# Substitutions in a minibinder against an Acetobacteraceae carrier domain-containing protein

The target is a carrier domain-containing protein from Acetobacteraceae.

Target sequence: MLQLAAIPSIPHLPRLRTVLCDVLGVPHAKASLDLDLAEALACDEHDRHEVVVAMDVHYGIAVRDDEVEACETIADILRLVAAKHAQERRLYN

Starting binder: SESEEIEKKMDVFLASLQILLEAADNGDMTKDEIIAKVEKAIDEKLGDEDEEYAPYIQKIIDAVKESDDADEAANEIFELMIDFYEELEEEEQQ

This is the structural model for those sequences.
Amino acid sequence: MLQLAAIPSIPHLPRLRTVLCDVLGVPHAKASLDLDLAEALACDEHDRHEVVVAMDVHYGIAVRDDEVEACETIADILRLVAAKHAQERRLYN
Amino acid sequence: SESEEIEKKMDVFLASLQILLEAADNGDMTKDEIIAKVEKAIDEKLGDEDEEYAPYIQKIIDAVKESDDADEAANEIFELMIDFYEELEEEEQQ
Repeated sequence: MLQLAAIPSIPHLPRLRTVLCDVLGVPHAKASLDLDLAEALACDEHDRHEVVVAMDVHYGIAVRDDEVEACETIADILRLVAAKHAQERRLYN
Repeated sequence: SESEEIEKKMDVFLASLQILLEAADNGDMTKDEIIAKVEKAIDEKLGDEDEEYAPYIQKIIDAVKESDDADEAANEIFELMIDFYEELEEEEQQ
């Protein structure tokens, strides 16, 4: 067991949603994918940076702060995460 | 033009995910009810264009039918989103 290169974990979506809800301070009952991050969740720059940190810590994916800044909804974050995992899969395949 | 087509395919996956995540949270829906809601949501997104997206729709419905619960189905659909992005990257590199 000698190789230490990280292969990104494939996200288990319910866990990813739980992680995002915890970071964003959203109860699951109100965590509609269409919910606006800024208007409905009062998501600020610090919260968005916490998303960046959580994706790295839990999934080993490198999302940038400006990419999360561009997200308007939870669905946009899911698209971003899916795109990042697709990119990582190609590097290991 | 392809941007709009990509957006619609992604909307199909996301509409399905929303139904499944709600089903996972509530626990009240049967598999048949989940399938009916997913099909309705997809039809609302696609209208007359559902034949164009049939392979993706079938994969989503199969994921719901074959999964043990809504959590597993949601995860399978998210993996379909990842697969879709892989296909897009392959096409862009050619």

Every structure and effect here is computed, by comparing predicted interfaces, and none is measured.

## Round 1: A74T+F78Y

Is A74T+F78Y predicted to bind more strongly, more weakly or no differently than the reference (the best design so far, here the starting binder)?

Result: More weakly, so the reference stays. On binder helix 4, T74 leans on target L13. Y78 hydrogen-bonds to the target backbone but loses the phenylalanine's contacts with target P11 and V81, perhaps a poor trade in this nonpolar patch.

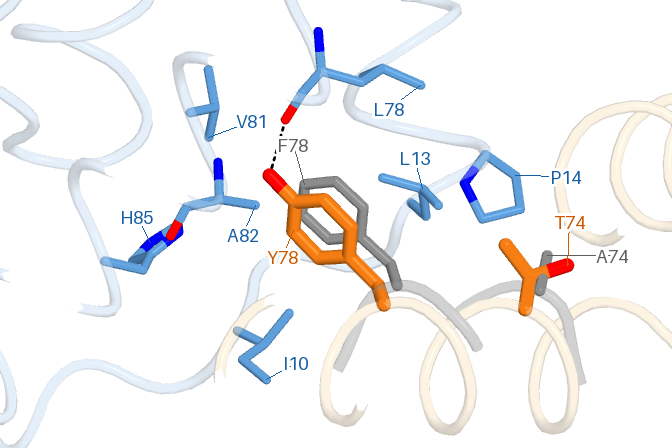
A74T+F78Y near target L13, L78 and A82, with old side chains gray, new ones orange and target residues blue. Only one of the repeated predictions is pictured each time, with dashes for its possible hydrogen bonds; a bond that most other predictions lack is treated as absent in the text.

## Round 2: D71E+E79H

Is predicted binding worse or better with D71E+E79H?

Result: Better, and both substitutions enter the reference. Binder position 71 still touches target P14. Where binder E79 only grazes the target, histidine rests against target I10 and hydrogen-bonds to the backbone of target P11, which may explain the gain.

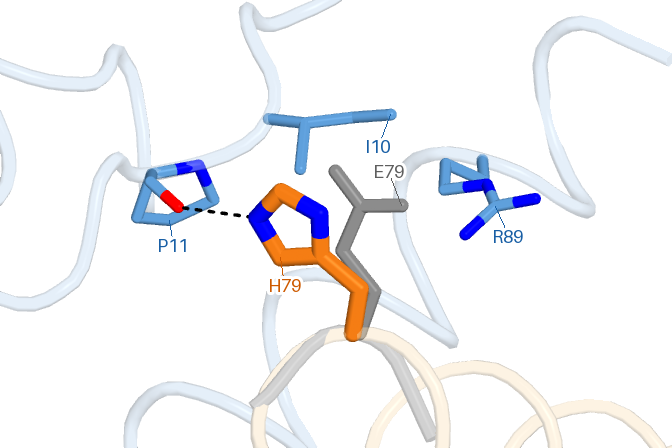
E79H beside target I10, P11 and R89.

## Round 3: L14A+L17I+A74S+F78Y

L14A+L17I+A74S+F78Y would impair predicted recognition of the target. True?

Result: Not true; it stays about level, and the reference is kept. On binder helix 1, A14 loses target A75, while I17 adds target L33. Binder S74 remains marginal. Y78 this time keeps the phenylalanine's contacts while adding backbone hydrogen bonds, so tyrosine seems tolerable in some settings.

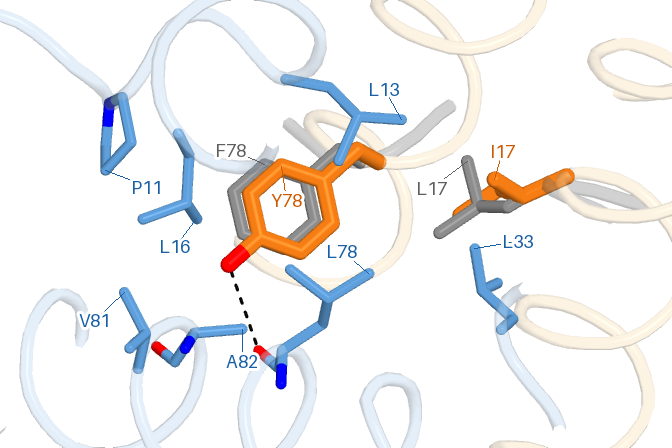
F78Y and L17I among target L13, L33, L78 and A82.

## Round 4: I82Q+Y85E

True or false: with I82Q+Y85E, the binder is predicted to bind less well than the reference?

Result: True, by a wide margin; neither is kept. Binder I82 spans target A82, H85, A86 and R89 along a helix, whereas glutamine reaches only A82. Binder E85 forms a salt bridge with target R79, apparently too little to repay the loss of two large hydrophobic side chains.

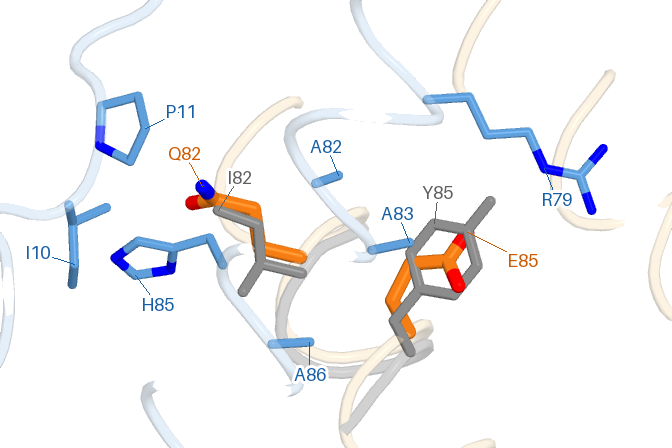
I82Q+Y85E facing target R79, A82, H85 and A86.

## Round 5: M81R+E86H

Where does M81R+E86H belong: stronger predicted binder, weaker, or no change?

Result: Much weaker, and it is dropped. In the reference, binder M81 lies against target R79 and A82, and binder E86 pairs with target R89. The variant cannot be placed reliably. Plausibly, arginine is repelled by target R79 while histidine forfeits the salt bridge.

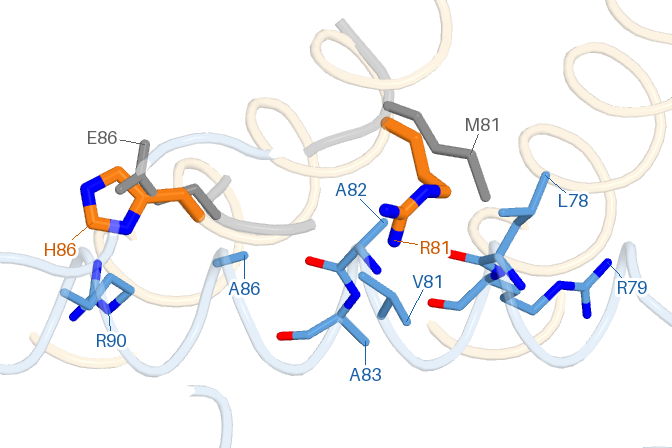
M81R+E86H laid onto the reference pose, near target R79, A82 and R90.

## Round 6: E22K+A70L+M81L+E89M

Does E22K+A70L+M81L+E89M make modelled binding worse or better?

Result: Better, and all four carry forward. Binder M89 keeps the glutamate's contacts with target Q87 and R90 and adds target A83 and A86. Covering those alanines with a nonpolar chain may be what helps, though it is not tested alone. Binder L81 retains target A82 but not R79, and binder positions 22 and 70 make no consistent contact.

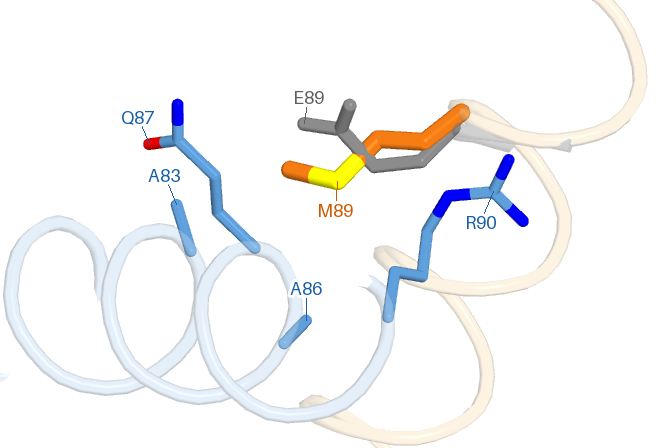
E89M alongside target A83, A86, Q87 and R90.

## Round 7: E72T+Q93K

Is it true that E72T+Q93K would impair predicted recognition?

Result: True, severely, so the reference stands. Binder T72 loses the glutamate's hydrogen bond to target H12. Binder K93 replaces a hydrogen bond to target R90 with a nearby positive charge, which probably repels that arginine.

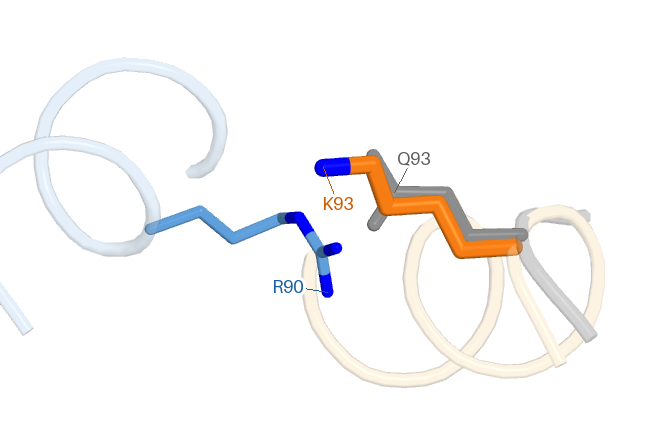
Q93K next to target R90.

## Round 8: F78S+I82Q

True or false: F78S+I82Q falls short of the reference in predicted binding?

Result: True, far short, and it is discarded. Binder F78 normally nestles among target P11, L13, L16, L78 and A82, with binder I82 covering the adjoining helix surface. The variant has no dependable binding position, suggesting that polar side chains cannot sustain this hydrophobic center.

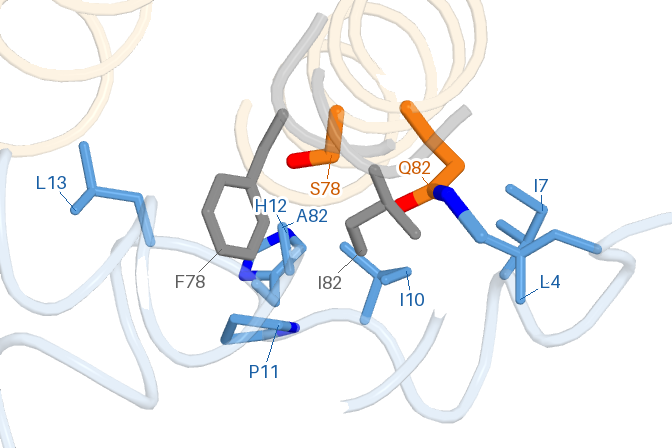
F78S+I82Q with target P11, L13 and A82.

## Round 9: E71D+E86Q

Stronger, weaker or unchanged: what is the binding prediction for E71D+E86Q?

Result: Weaker, so both glutamates stay. The shorter binder D71 only brushes target P14. Neutral binder Q86 touches target A86 but gives up the salt bridge to target R89, and binder D83 loses its own bridge to that arginine. Both reach and charge may matter.

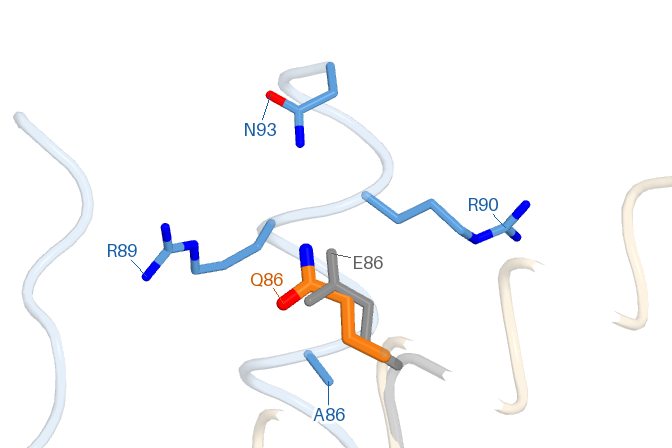
E86Q near target A86, R89 and R90.

## Round 10: L14Y+L21T

Is binding expected to be worse or better with L14Y+L21T?

Result: Far worse; the leucines remain. On helix 1, binder L14 meets target A75 and R79, and binder L21 meets target R17 and L33. The variant's placement is uncertain, so crowding by tyrosine and lost coverage from the smaller threonine are only possibilities.

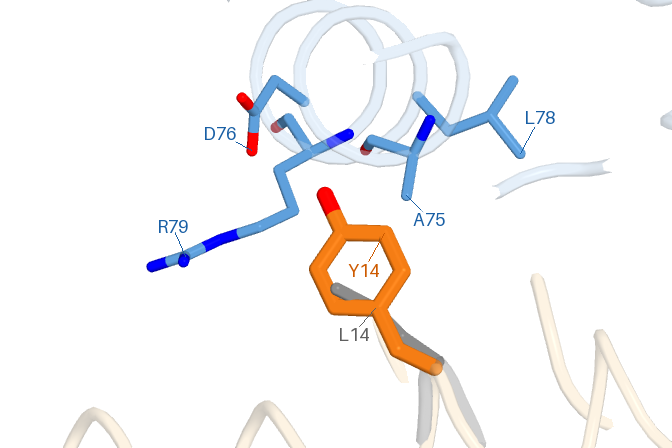
L14Y overlaid on the reference pose, beside target A75, L78 and R79.

## Round 11: Q18R+F78A

Q18R+F78A would impair modelled recognition. True?

Result: True, greatly, and neither is adopted. Binder Q18 hydrogen-bonds to the loop backbone at target L33 and D34. No trustworthy complex emerges for the variant. Alanine presumably leaves the phenylalanine's pocket empty, and arginine may be too long for the loop.

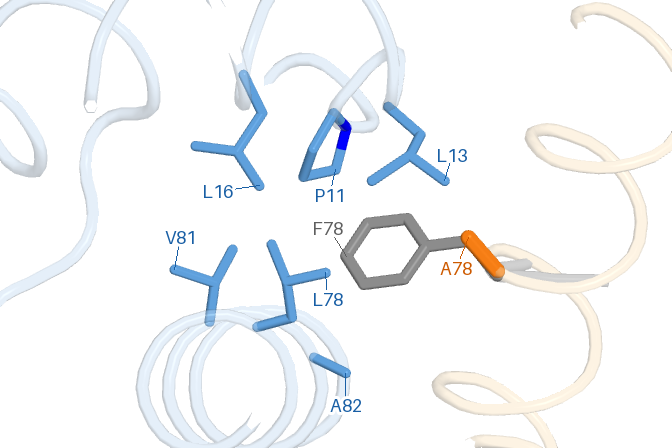
F78A laid onto the reference pose, amid target P11, L13, L16 and L78.

## Round 12: F78M+E90Y

True or false: with F78M+E90Y, predicted binding drops below the reference's?

Result: True, far below, so the pair is set aside. Binder E90 lies against target R90 in the reference, but the variant's contacts cannot be assigned confidently. Flexible methionine may not replace an aromatic ring, although the tyrosine could also be responsible.

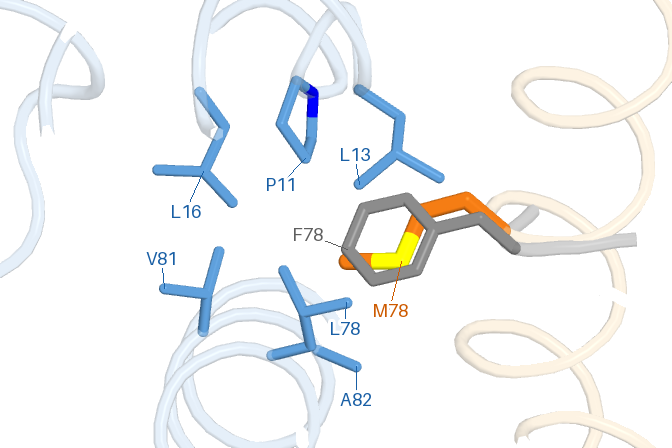
F78M with target L13, L16, L78 and A82.

## Round 13: L14I+N75D+H79D+M89F

Does L14I+N75D+H79D+M89F count as a stronger, weaker or unchanged predicted binder?

Result: Much weaker; the reference holds. The binder shifts position. Its D75 and D79 lose the backbone hydrogen bonds to target L13 and P11, though D79 gains a salt bridge with target R89. Binder I14 keeps only target R79, and binder F89 only target Q87. Letting go of the target's P11 loop probably contributes.

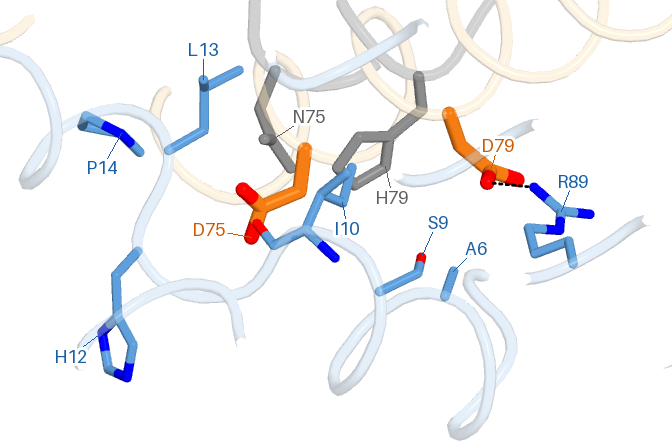
N75D and H79D near target I10, H12, L13 and R89.

## Round 14: L14A+L17A+M89Y+Q93M

Is computed binding worse or better with L14A+L17A+M89Y+Q93M?

Result: Far worse, and none is retained. The alanines shorten binder leucines that touch target A75, R79 and L13. Tyrosine adds bulk where binder M89 lines the target helix, and methionine cannot reproduce binder Q93's hydrogen bond to target R90. Without a reliable structure, the cause stays unresolved.

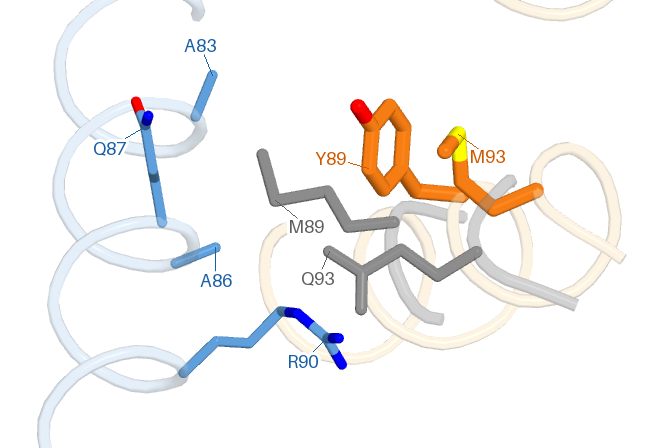
M89Y and Q93M superimposed on the reference pose, by target A86, Q87 and R90.

## Round 15: E7Q+L81V+E86Y+E90M

Is it true that predicted recognition would suffer with E7Q+L81V+E86Y+E90M?

Result: True, heavily, so the reference continues. Binder Q7 and Y86 give up salt bridges to target R79 and R89, respectively, and binder M90 hardly reaches target R90. Binder V81 still meets target A82. Removing acids opposite these arginines is the likely cost.

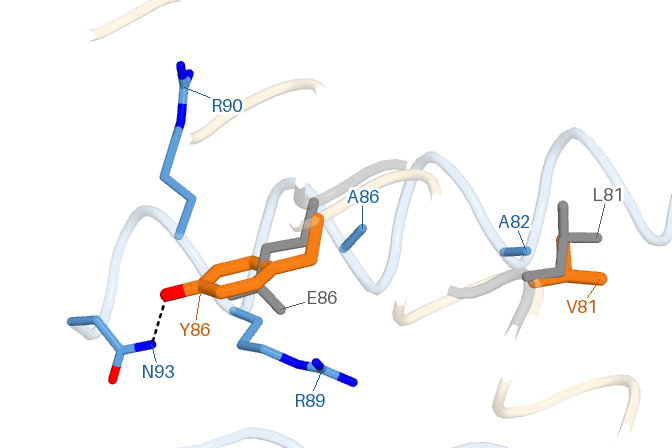
E86Y and L81V facing target A82, R89 and R90.

## Round 16: N75S+E86I

True or false: N75S+E86I is expected to bind less well than the reference?

Result: True, much less well, and it is dropped. Binder S75 preserves the backbone hydrogen bond to target L13 but loses asparagine's snug fit along target H12 to P14. Binder I86 touches target A86 and R89 without pairing charges. Either loss could matter.

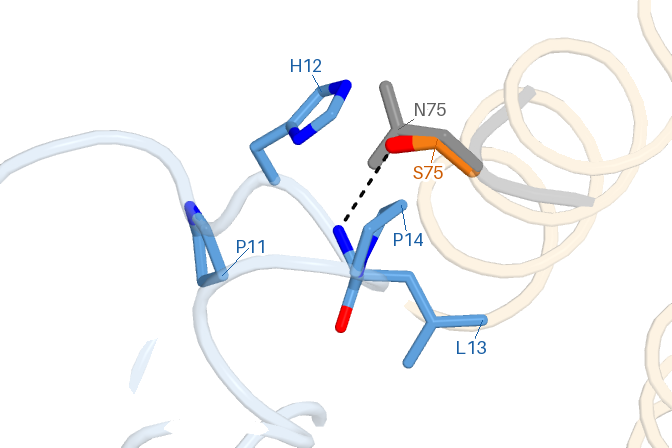
N75S beside target H12, L13 and P14.

## Round 17: Q18H+E86K

Which prediction fits Q18H+E86K: stronger binder, weaker binder or no change?

Result: A far weaker binder, leaving the reference unchanged. The variant finds no convincing placement. Lysine puts a positive charge where binder E86 pairs with target R89, and histidine may disturb binder Q18's hydrogen bonds to target L33 and D34.

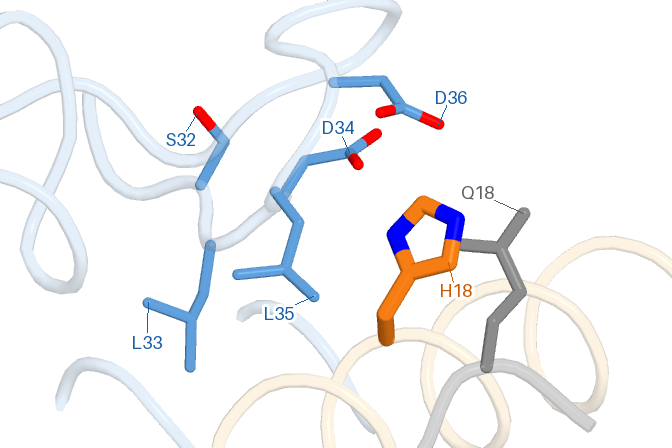
Q18H near target S32, L33 and D34.

## Round 18: M10I+Q18N

With M10I+Q18N, is predicted binding worse or better?

Result: Better, and this becomes the reference. Binder I10 rests on target R79, as methionine does. The shorter binder N18 keeps the backbone hydrogen bond to target L33 but releases target D34. These contacts do not explain the gain.

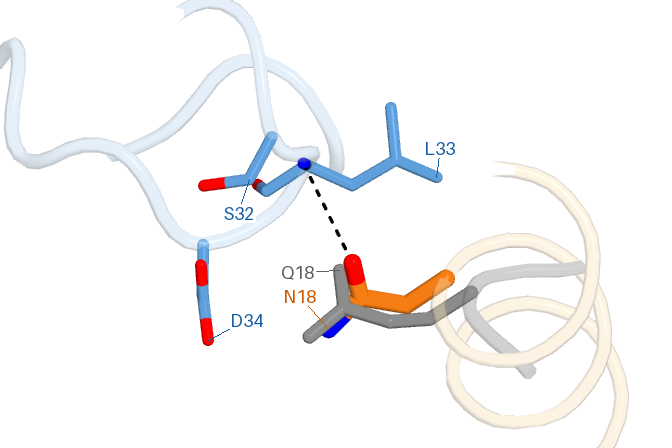
Q18N beside target S32, L33 and D34.

## Round 19: F78A+L81F

F78A+L81F would impair predicted recognition. True?

Result: True, sharply; neither is kept. Binder A78 reaches only target L13, and binder H79 loses its hydrogen bond to target P11. The new binder F81 lies against target R79 and A82, so a ring one helical turn away apparently cannot make up for the vacated pocket.

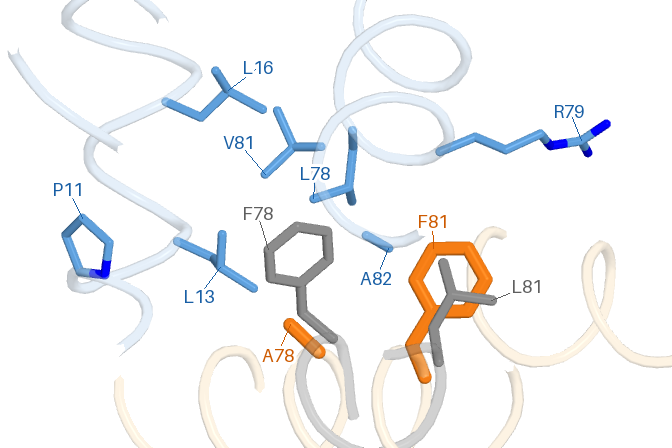
F78A+L81F among target L13, L78, R79 and A82.

## Which design comes out best?

The round 18 design, predicted to bind far better than the starting binder, carries M10I+Q18N+E22K+A70L+D71E+E79H+M81L+E89M. Its interface is confidently modelled and includes a salt bridge from binder K22 to target D34.

Final binder: SESEEIEKKIDVFLASLNILLKAADNGDMTKDEIIAKVEKAIDEKLGDEDEEYAPYIQKIIDAVKESDDLEEAANEIFHLLIDFYEELMEEEQQ

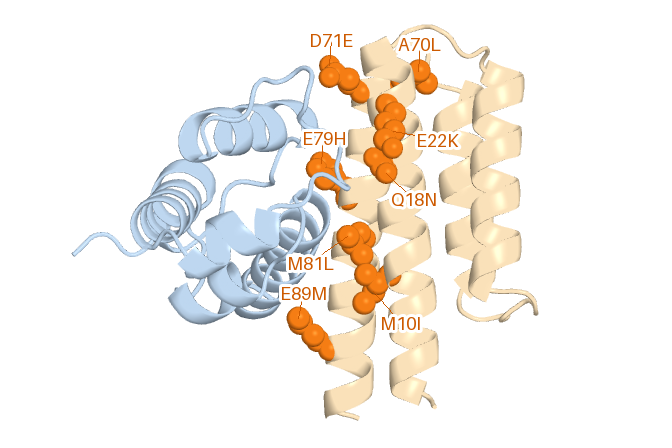
The final complex, with the target pale blue, the binder pale orange and side chains that differ from the start as orange spheres.

## What does this target want from a binder?

Because substitutions always come in groups here, preferences at single positions are inferences. The predictions favor a hydrophobic center on binder helix 4: F78 in the pocket around target L13, L16 and L78, with L81, I82, Y85 and M89 along the target helix. Tyrosine at binder position 78 is sometimes tolerated, whereas every design with alanine, serine or methionine there fares far worse.

Around that center, they favor hydrogen-bonding side chains: binder E72, N75 and H79 along target P11 to L13, binder N18 at target L33, and binder Q93 at target R90. Helix 1 adds aliphatic cover at binder positions 10, 14, 17 and 21.

They also favor acids facing the target's arginines, with binder E7 at R79, D25 at R17, and D83 and E86 at R89. Every design that replaces binder E86 loses ground. The changes to avoid, by these predictions, are placing positive charge near those arginines, removing their acidic partners, and shrinking the hydrophobic center or making it polar.